The target is the transcriptional repressor NrdR, which regulates bacterial ribonucleotide reductase genes. The site is a largely helical surface where nonpolar side chains lie among charged ones, and the binder is a three-helix miniprotein of 87 residues. All structures and effects described here are computed, and none has been confirmed by experiment.

Target sequence: MRCPFCQSDDTKVLDTRLIDDGSQVRRRRECTACNERYSTREVVDLNPPRLIKSDDSRESFSEEKLRFGLLKALEKRPVTTAQIETAIQHIRHKLMTQSDREVSTNRLGRWVMEELKALDEVAYIRFASVYRQFQDVEAFRLEIDKLMAKNGKN

Starting binder: SKEDIRIMERIIDRLQFLRDRVRIFIGSKRKEELYEQMIATAKRVRDLFKQLETASGEERRRLQKELMENLRKLRSLMEEMLEVIRQ

At the outset, the binder's first and third helices cover the target's Val137, Phe140, Ile144, Leu147 and Met148. Salt bridges border this nonpolar strip, joining the binder's Asp4, Arg14 and Arg75 to the target's Lys150, Asp136 and Asp145, respectively. Each design is made from the incumbent, the best so far, and compared with it.

The predicted verdict on L18R, L82I and I85M is essentially unchanged binding. Arg18, in the first helix, gains a salt bridge to the target's Asp136, while Ile82 and Met85, in the third, touch the same residues as their predecessors. The added charge pair brings no evident net gain, and the starting design remains the incumbent.

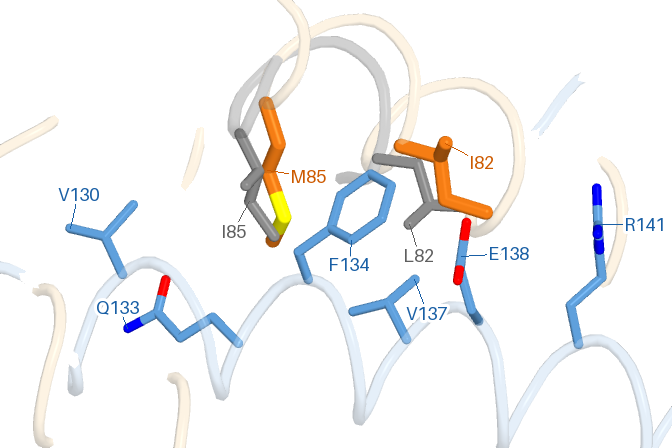
L82I and I85M near the target's Phe134, Val137 and Arg141, with old side chains in gray, new ones in orange and target residues in blue. These views use one predicted model apiece and draw its polar contacts as dashes; the discussion ignores those that don't recur across predictions.

In the design with K31Q, E79D and I85L, the modelled interaction is preserved. Asp79 forms a salt bridge with the target's Arg141, Leu85 inherits isoleucine's contacts, and Gln31 only grazes the target. The binder's Arg21 loses its hydrogen bond to the target's Ser129, so gains and losses may cancel. The incumbent stays.

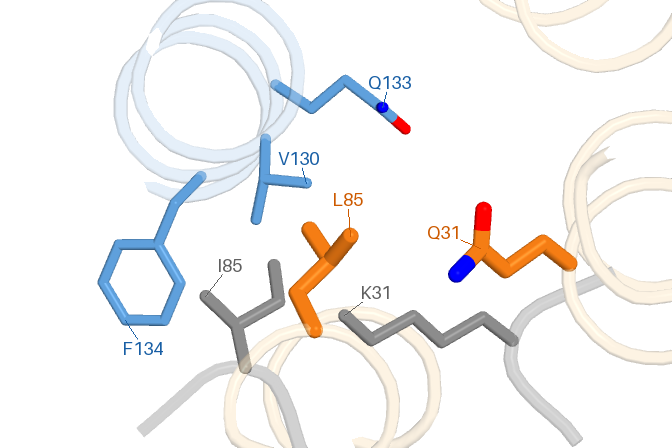
I85L and K31Q beside the target's Val130, Gln133 and Phe134.

The interface after R21M is predicted to be far more stable. Arginine at this first-helix position offered a hydrogen bond to the target's Ser129; methionine instead lies against Gly69, Lys72, Phe127 and Val130. The binder shifts, bringing its Phe17 onto the target's Arg126 and its Phe25 onto Leu66 and Gly69. A flexible, uncharged side chain apparently lets the helix settle into a second nonpolar patch where a charge would be costly to bury. This design becomes the incumbent.

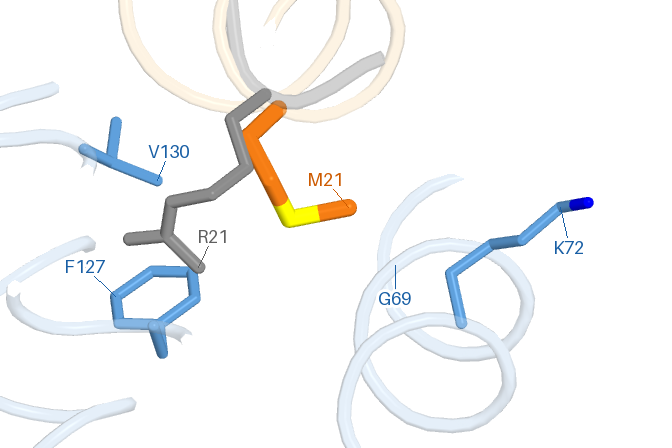
R21M among the target's Gly69, Lys72, Phe127 and Val130, with the old binder laid onto the new pose.

With F17Y, M21L and R75Q, computed binding worsens. Leu21 keeps methionine's partners. Tyr17 hydrogen-bonds to the target's backbone at Arg126 and Phe127 but no longer packs against Ala73 or Phe127. In the third helix, Gln75 reduces the salt bridge with the target's Asp145 to a hydrogen bond. Either trade could be responsible, and none of the mutations is kept.

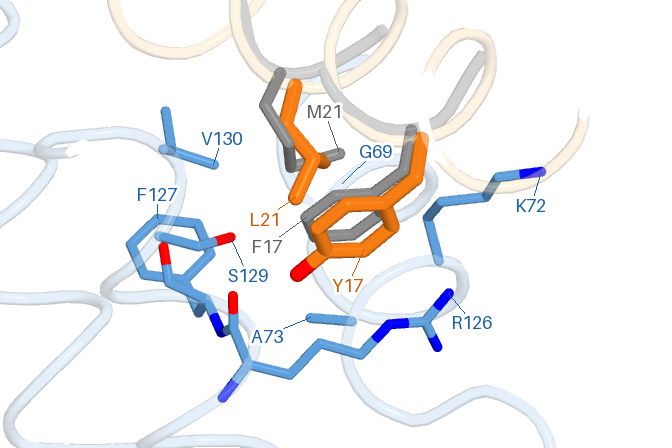
F17Y and M21L near the target's Lys72, Ala73, Arg126 and Phe127.

For predicted binding, I24S is harmful. Ile24, near the end of the first helix, rests on the target's Lys65 and Phe68, which the small, polar serine scarcely reaches. The hydrogen bond between the backbones of the binder's Gly27 and the target's Asp55 also disappears. Nonpolar bulk here probably steadies both the helix end and the loop beyond, and isoleucine stays.

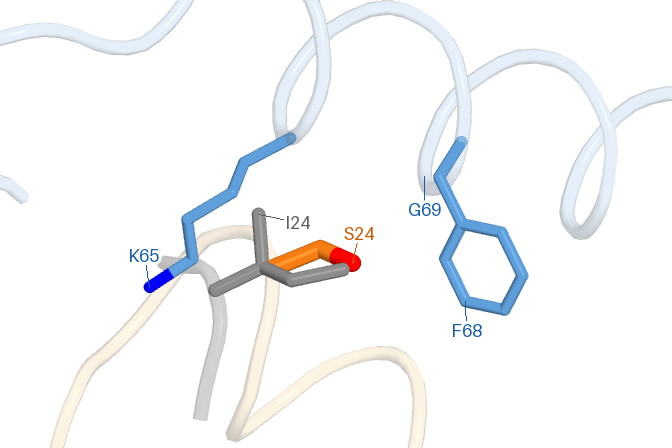
I24S opposite the target's Lys65, Phe68 and Gly69.

The computed verdict on F25Y is reduced binding. The binder's Phe25 occupies a pocket lined by the target's Leu66, Gly69, Leu108, Val112 and Phe127. Tyrosine gains hydrogen bonds to the backbone of Leu66 and Leu70 but gives up packing on Leu66 and Leu108. Those bonds seem not to repay the cost of fitting a hydroxyl into a snug hydrophobic space, so phenylalanine is retained.

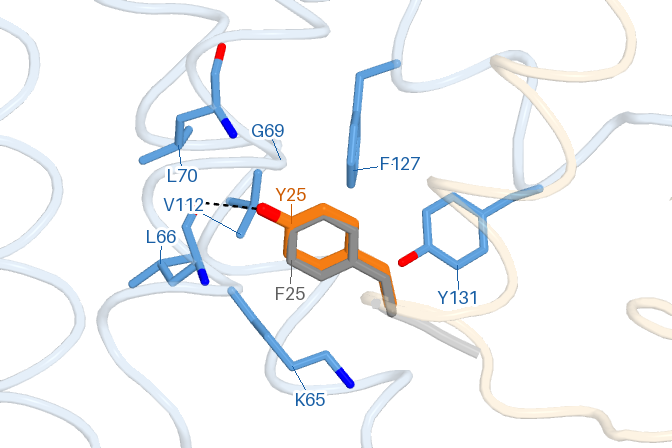
F25Y among the target's Leu66, Gly69, Leu70, Val112 and Phe127.

In the design with I24S, L71M and I85R, the modelled interaction is weakened. Ser24 again falls short of the target's Lys65 and Phe68. In the third helix, Met71 loses contact with the target's Ile144, and Arg85 with Gln133. Since I24S is unfavorable alone, the other mutations need not be at fault. The incumbent is unchanged.

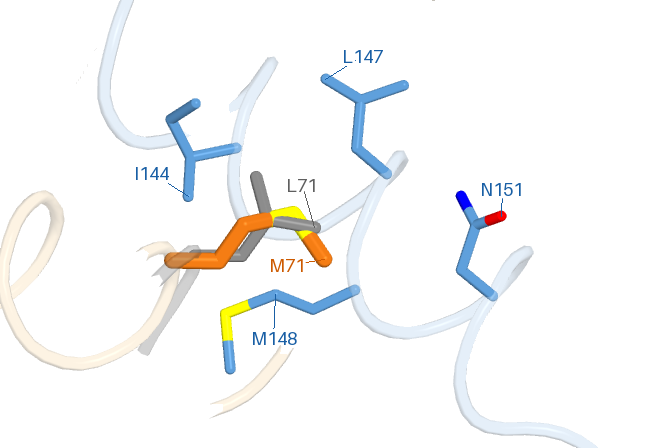
L71M beside the target's Ile144, Leu147 and Met148.

The interface after I26N, F49V and I85N is expected to be far less stable. Asn26, at the tip of the first helix, loses packing on the target's Val130 and part of the hydrogen bonding to Ser54 and Thr105. Val49, in the second helix, cannot reach the target's Leu147 and Asn151 as phenylalanine did, and Asn85 only brushes Phe134. Nonpolar contact thins at separate places, so the loss cannot be assigned to one, and the design is set aside.

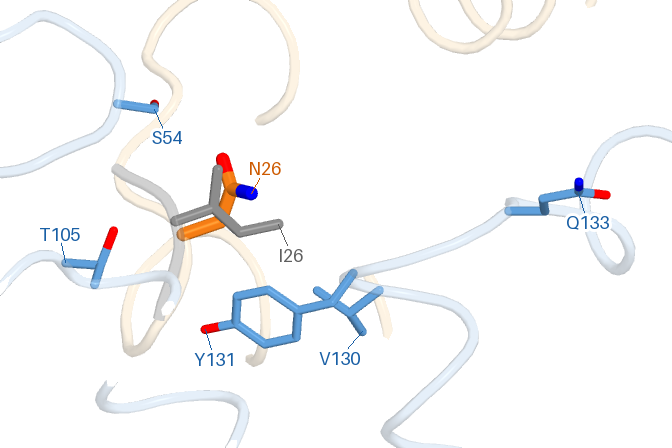
I26N near the target's Ser54, Thr105 and Val130.

With D4N, F17L and I26V, predicted binding worsens greatly. Asn4 forfeits the salt bridge to the target's Lys150, Leu17 finds no lasting partner, and Val26 loses the backbone bonds to Ser54 and Thr105. The binder shifts, and its Met21 leaves the target's Gly69, Lys72 and Phe127. Although Leu17 and Val26 are hydrophobic, they may be too small to hold the second patch. The incumbent stands.

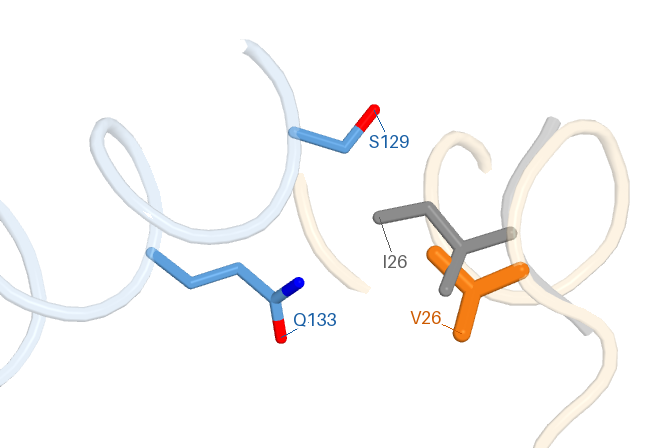
I26V near the target's Ser129 and Gln133, with the old binder laid onto the new pose.

For modelled binding, K31Q, L71M and E79D are together beneficial. In the second helix, Gln31 hydrogen-bonds to the target's Gln133, which lysine hardly touched. Met71 packs on the target's Leu147 and Met148 but releases Ile144, and Asp79 keeps the salt bridge to Arg141. The binder's Gln64 also gains a hydrogen bond to the backbone of the target's Asn151. The new polar contacts may explain the gain, but each mutation has appeared before in a design that brought none, so the credit belongs to the set. It is carried forward as the incumbent.

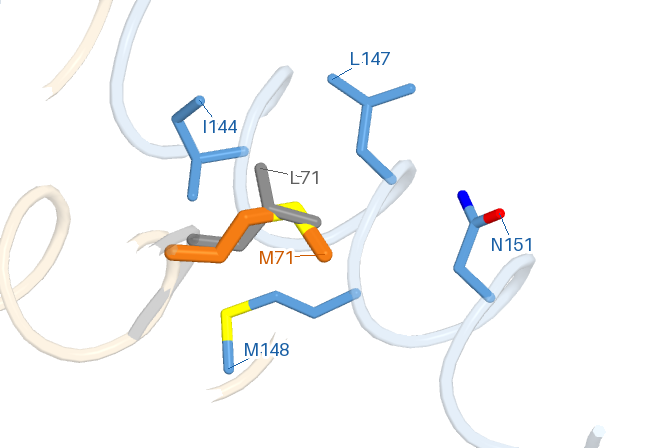
L71M with the target's Ile144, Leu147, Met148 and Asn151.

The predicted verdict on D4N, F17M and M78S is sharply reduced binding. Asn4 again lacks its salt bridge, and Met17 fails to replace the ring that lay on the target's Lys72, Ala73 and Arg126. Ser78 largely vacates methionine's place among the target's Val137, Phe140, Arg141 and Ile144. Both nonpolar patches lose cover, which probably accounts for the size of the drop. The incumbent is retained.

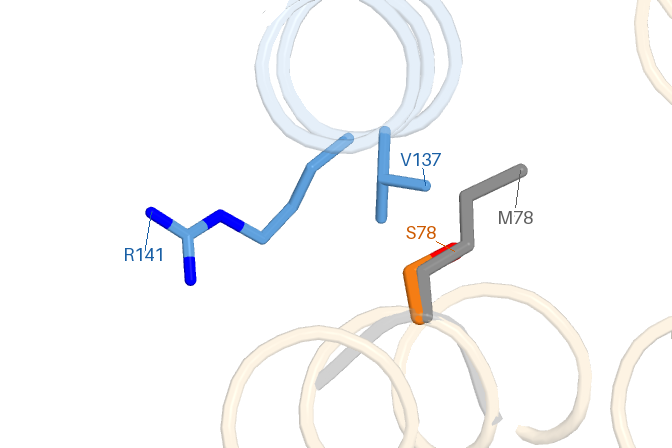
M78S near the target's Val137 and Arg141, with the old binder laid onto the new pose.

In the design with I11V, F25Y and I26M, the computed interaction is much weakened. Val11 still meets the target's Phe140, but Tyr25 leaves the pocket for Ile125, and Met26 loses the backbone bonds to Ser54 and Thr105. Tyrosine stayed in the pocket when introduced alone, so its companions may help to dislodge it. Nothing is carried forward.

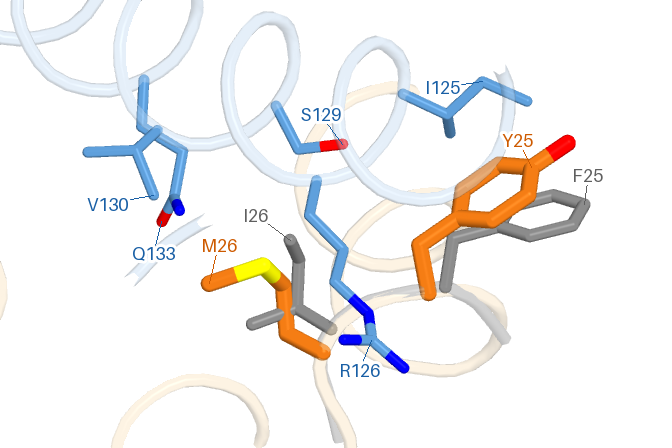
F25Y and I26M near the target's Ile125, Arg126 and Ser129, with the old binder laid onto the new pose.

The interface after V22F, K29V and M78W is predicted to be far less stable. No reliable pose emerges, so contacts cannot explain the result. In the incumbent, which stays, Val22 lies just at the target's Val130 and Gln133, Lys29 makes a backbone hydrogen bond with Asp55, and Met78 is closely packed. Crowding by the larger rings is only a conjecture.

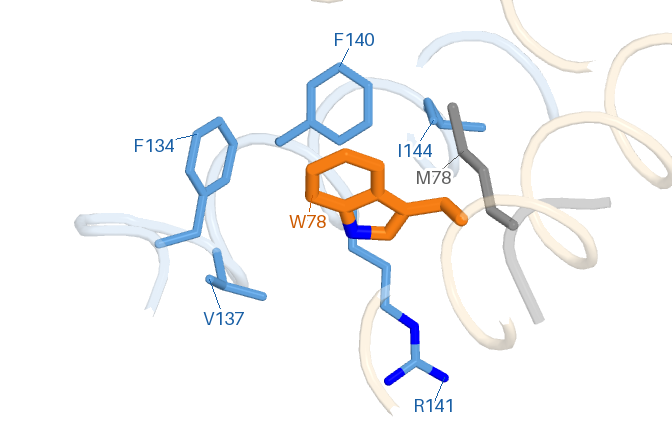
M78W with the target's Val137, Phe140, Arg141 and Ile144.

With R14P, F25V and K29R, modelled binding worsens markedly. Pro14 removes the salt bridge to the target's Asp136 and may distort the first helix, since proline lacks the amide hydrogen a helix needs. Val25 abandons the pocket that phenylalanine filled, and Arg29 loses the bond to the target's Asp55. Any of these could contribute, and the incumbent remains.

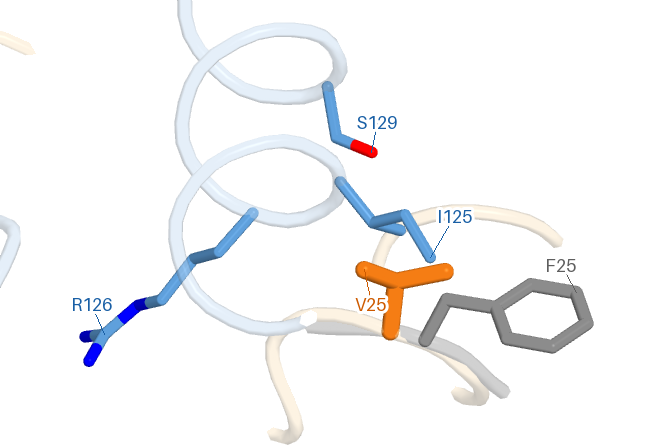
F25V near the target's Ile125, Arg126 and Ser129, with the old binder laid onto the new pose.

For predicted binding, I26M alone is very harmful. Met26 keeps its backbone bonds to the target's Ser54 but loses the one to Thr105, and packs on Val130 instead of Tyr131. The binder's neighboring Gly27 loses its hydrogen bonds to the target's Ser54 and Asp55. Isoleucine's particular size and branching probably position this turn against the target's loop, showing how a side chain can govern bonds made by the backbone. Ile26 stays.

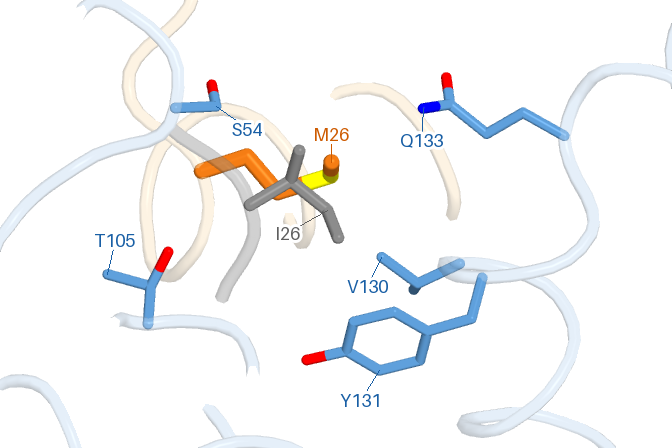
I26M among the target's Ser54, Thr105, Val130 and Tyr131.

The computed verdict on I7F, Y35V and L67T is greatly reduced binding. Phe7 adds contact with the target's Glu143, but Val35 loses tyrosine's hydrogen bond and packing with Gln133, and Thr67 drops a marginal contact with Asn151. The binder's Met8 and Leu18 also leave the target's Ile144 and Phe140. New salt bridges elsewhere apparently cannot make up for this, and the design is not kept.

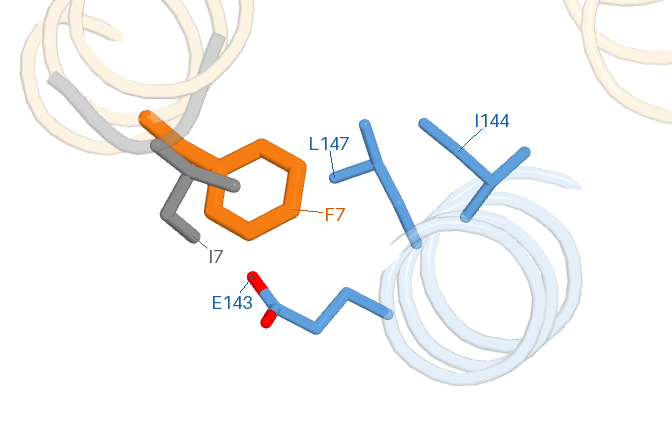
I7F beside the target's Glu143, Ile144 and Leu147.

In the F17E design, the predicted interaction is severely weakened. Glutamate leaves the target's Lys72, Ala73 and Arg126 for a salt bridge with Arg132, the pose shifts, and the binder's Met21 loses the target's Gly69. Despite the basic residues nearby, this position seems to need a flat, nonpolar ring, which also fits the losses in designs carrying leucine, methionine or the more polar tyrosine. Phe17 is retained.

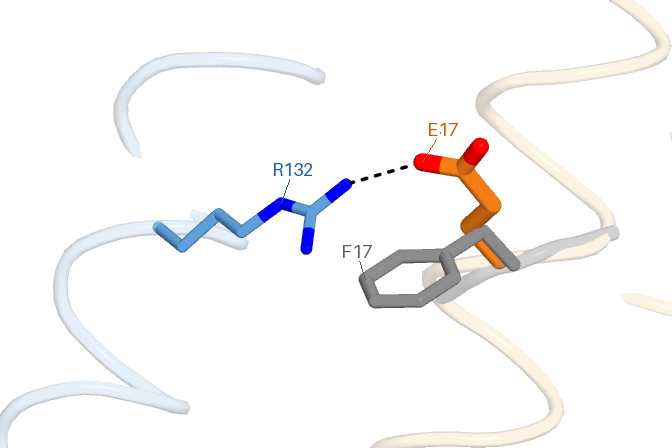
F17E with the target's Arg132, the old binder laid onto the new pose.

The interface after D4A is expected to be about as stable as before. Alanine gives up the salt bridge to the target's Lys150 and only skims Leu147. This pair, at the start of the first helix, evidently adds little, perhaps because water competes for both charges. The losses in designs containing D4N therefore more likely arose from their other mutations. The incumbent stays.

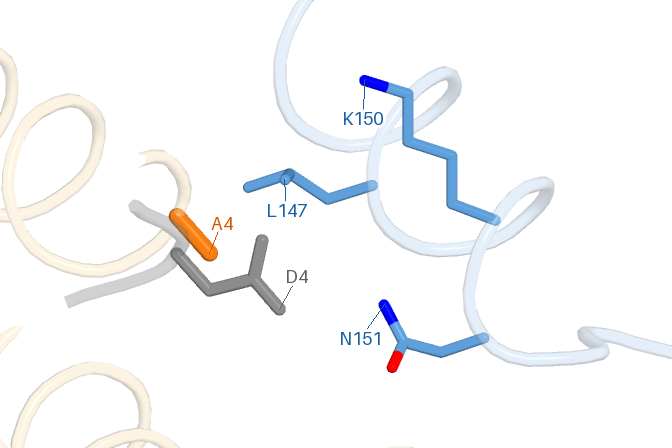
D4A near the target's Leu147, Lys150 and Asn151.

The best design overall carries R21M, K31Q, L71M and E79D. It has a confidently modelled interface and is predicted to bind far better than the starting design.

Final binder: SKEDIRIMERIIDRLQFLRDMVRIFIGSKRQEELYEQMIATAKRVRDLFKQLETASGEERRRLQKELMENMRKLRSLMDEMLEVIRQ

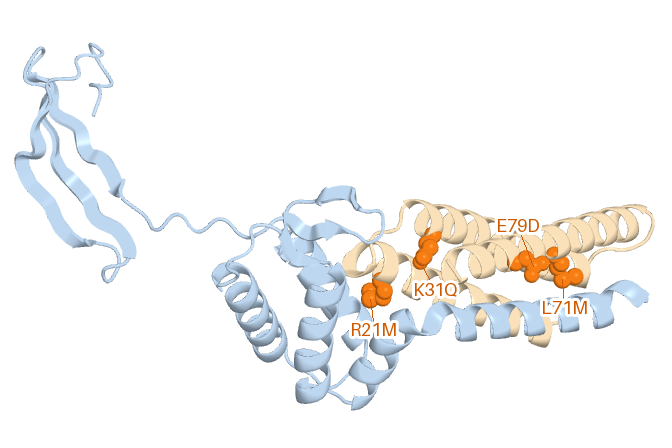
The final complex, with the target in pale blue, the binder in pale orange and side chains that differ from the start as orange spheres.

The predictions favor a binder that covers both of the target's nonpolar patches. The clearest preferences lie in the binder's first helix: a phenyl ring at 17, an uncharged side chain such as methionine at 21, nonpolar bulk at 24, and phenylalanine at 25 for the pocket between the target's Leu66, Leu108, Val112 and Phe127. Isoleucine is favored at 26, where it and Gly27 hydrogen-bond through their backbones to the target's Ser54 and Asp55 loop.

On the strip from the target's Val137 to Met148, the best model keeps hydrophobic binder residues such as Met8, Ile11, Phe49, Met71 and Met78, with Gln31 and Tyr35 bonding to the target's Gln133, though none of these is tested alone. Binder position 4 tolerates alanine, and 82 and 85 accepted similar nonpolar residues in the starting pose. The predictions argue against charge at 17 or 21, a small polar residue at 24, a hydroxyl on the ring at 25, methionine at 26, and generally against trading well-fitted nonpolar contact for an extra hydrogen bond or salt bridge.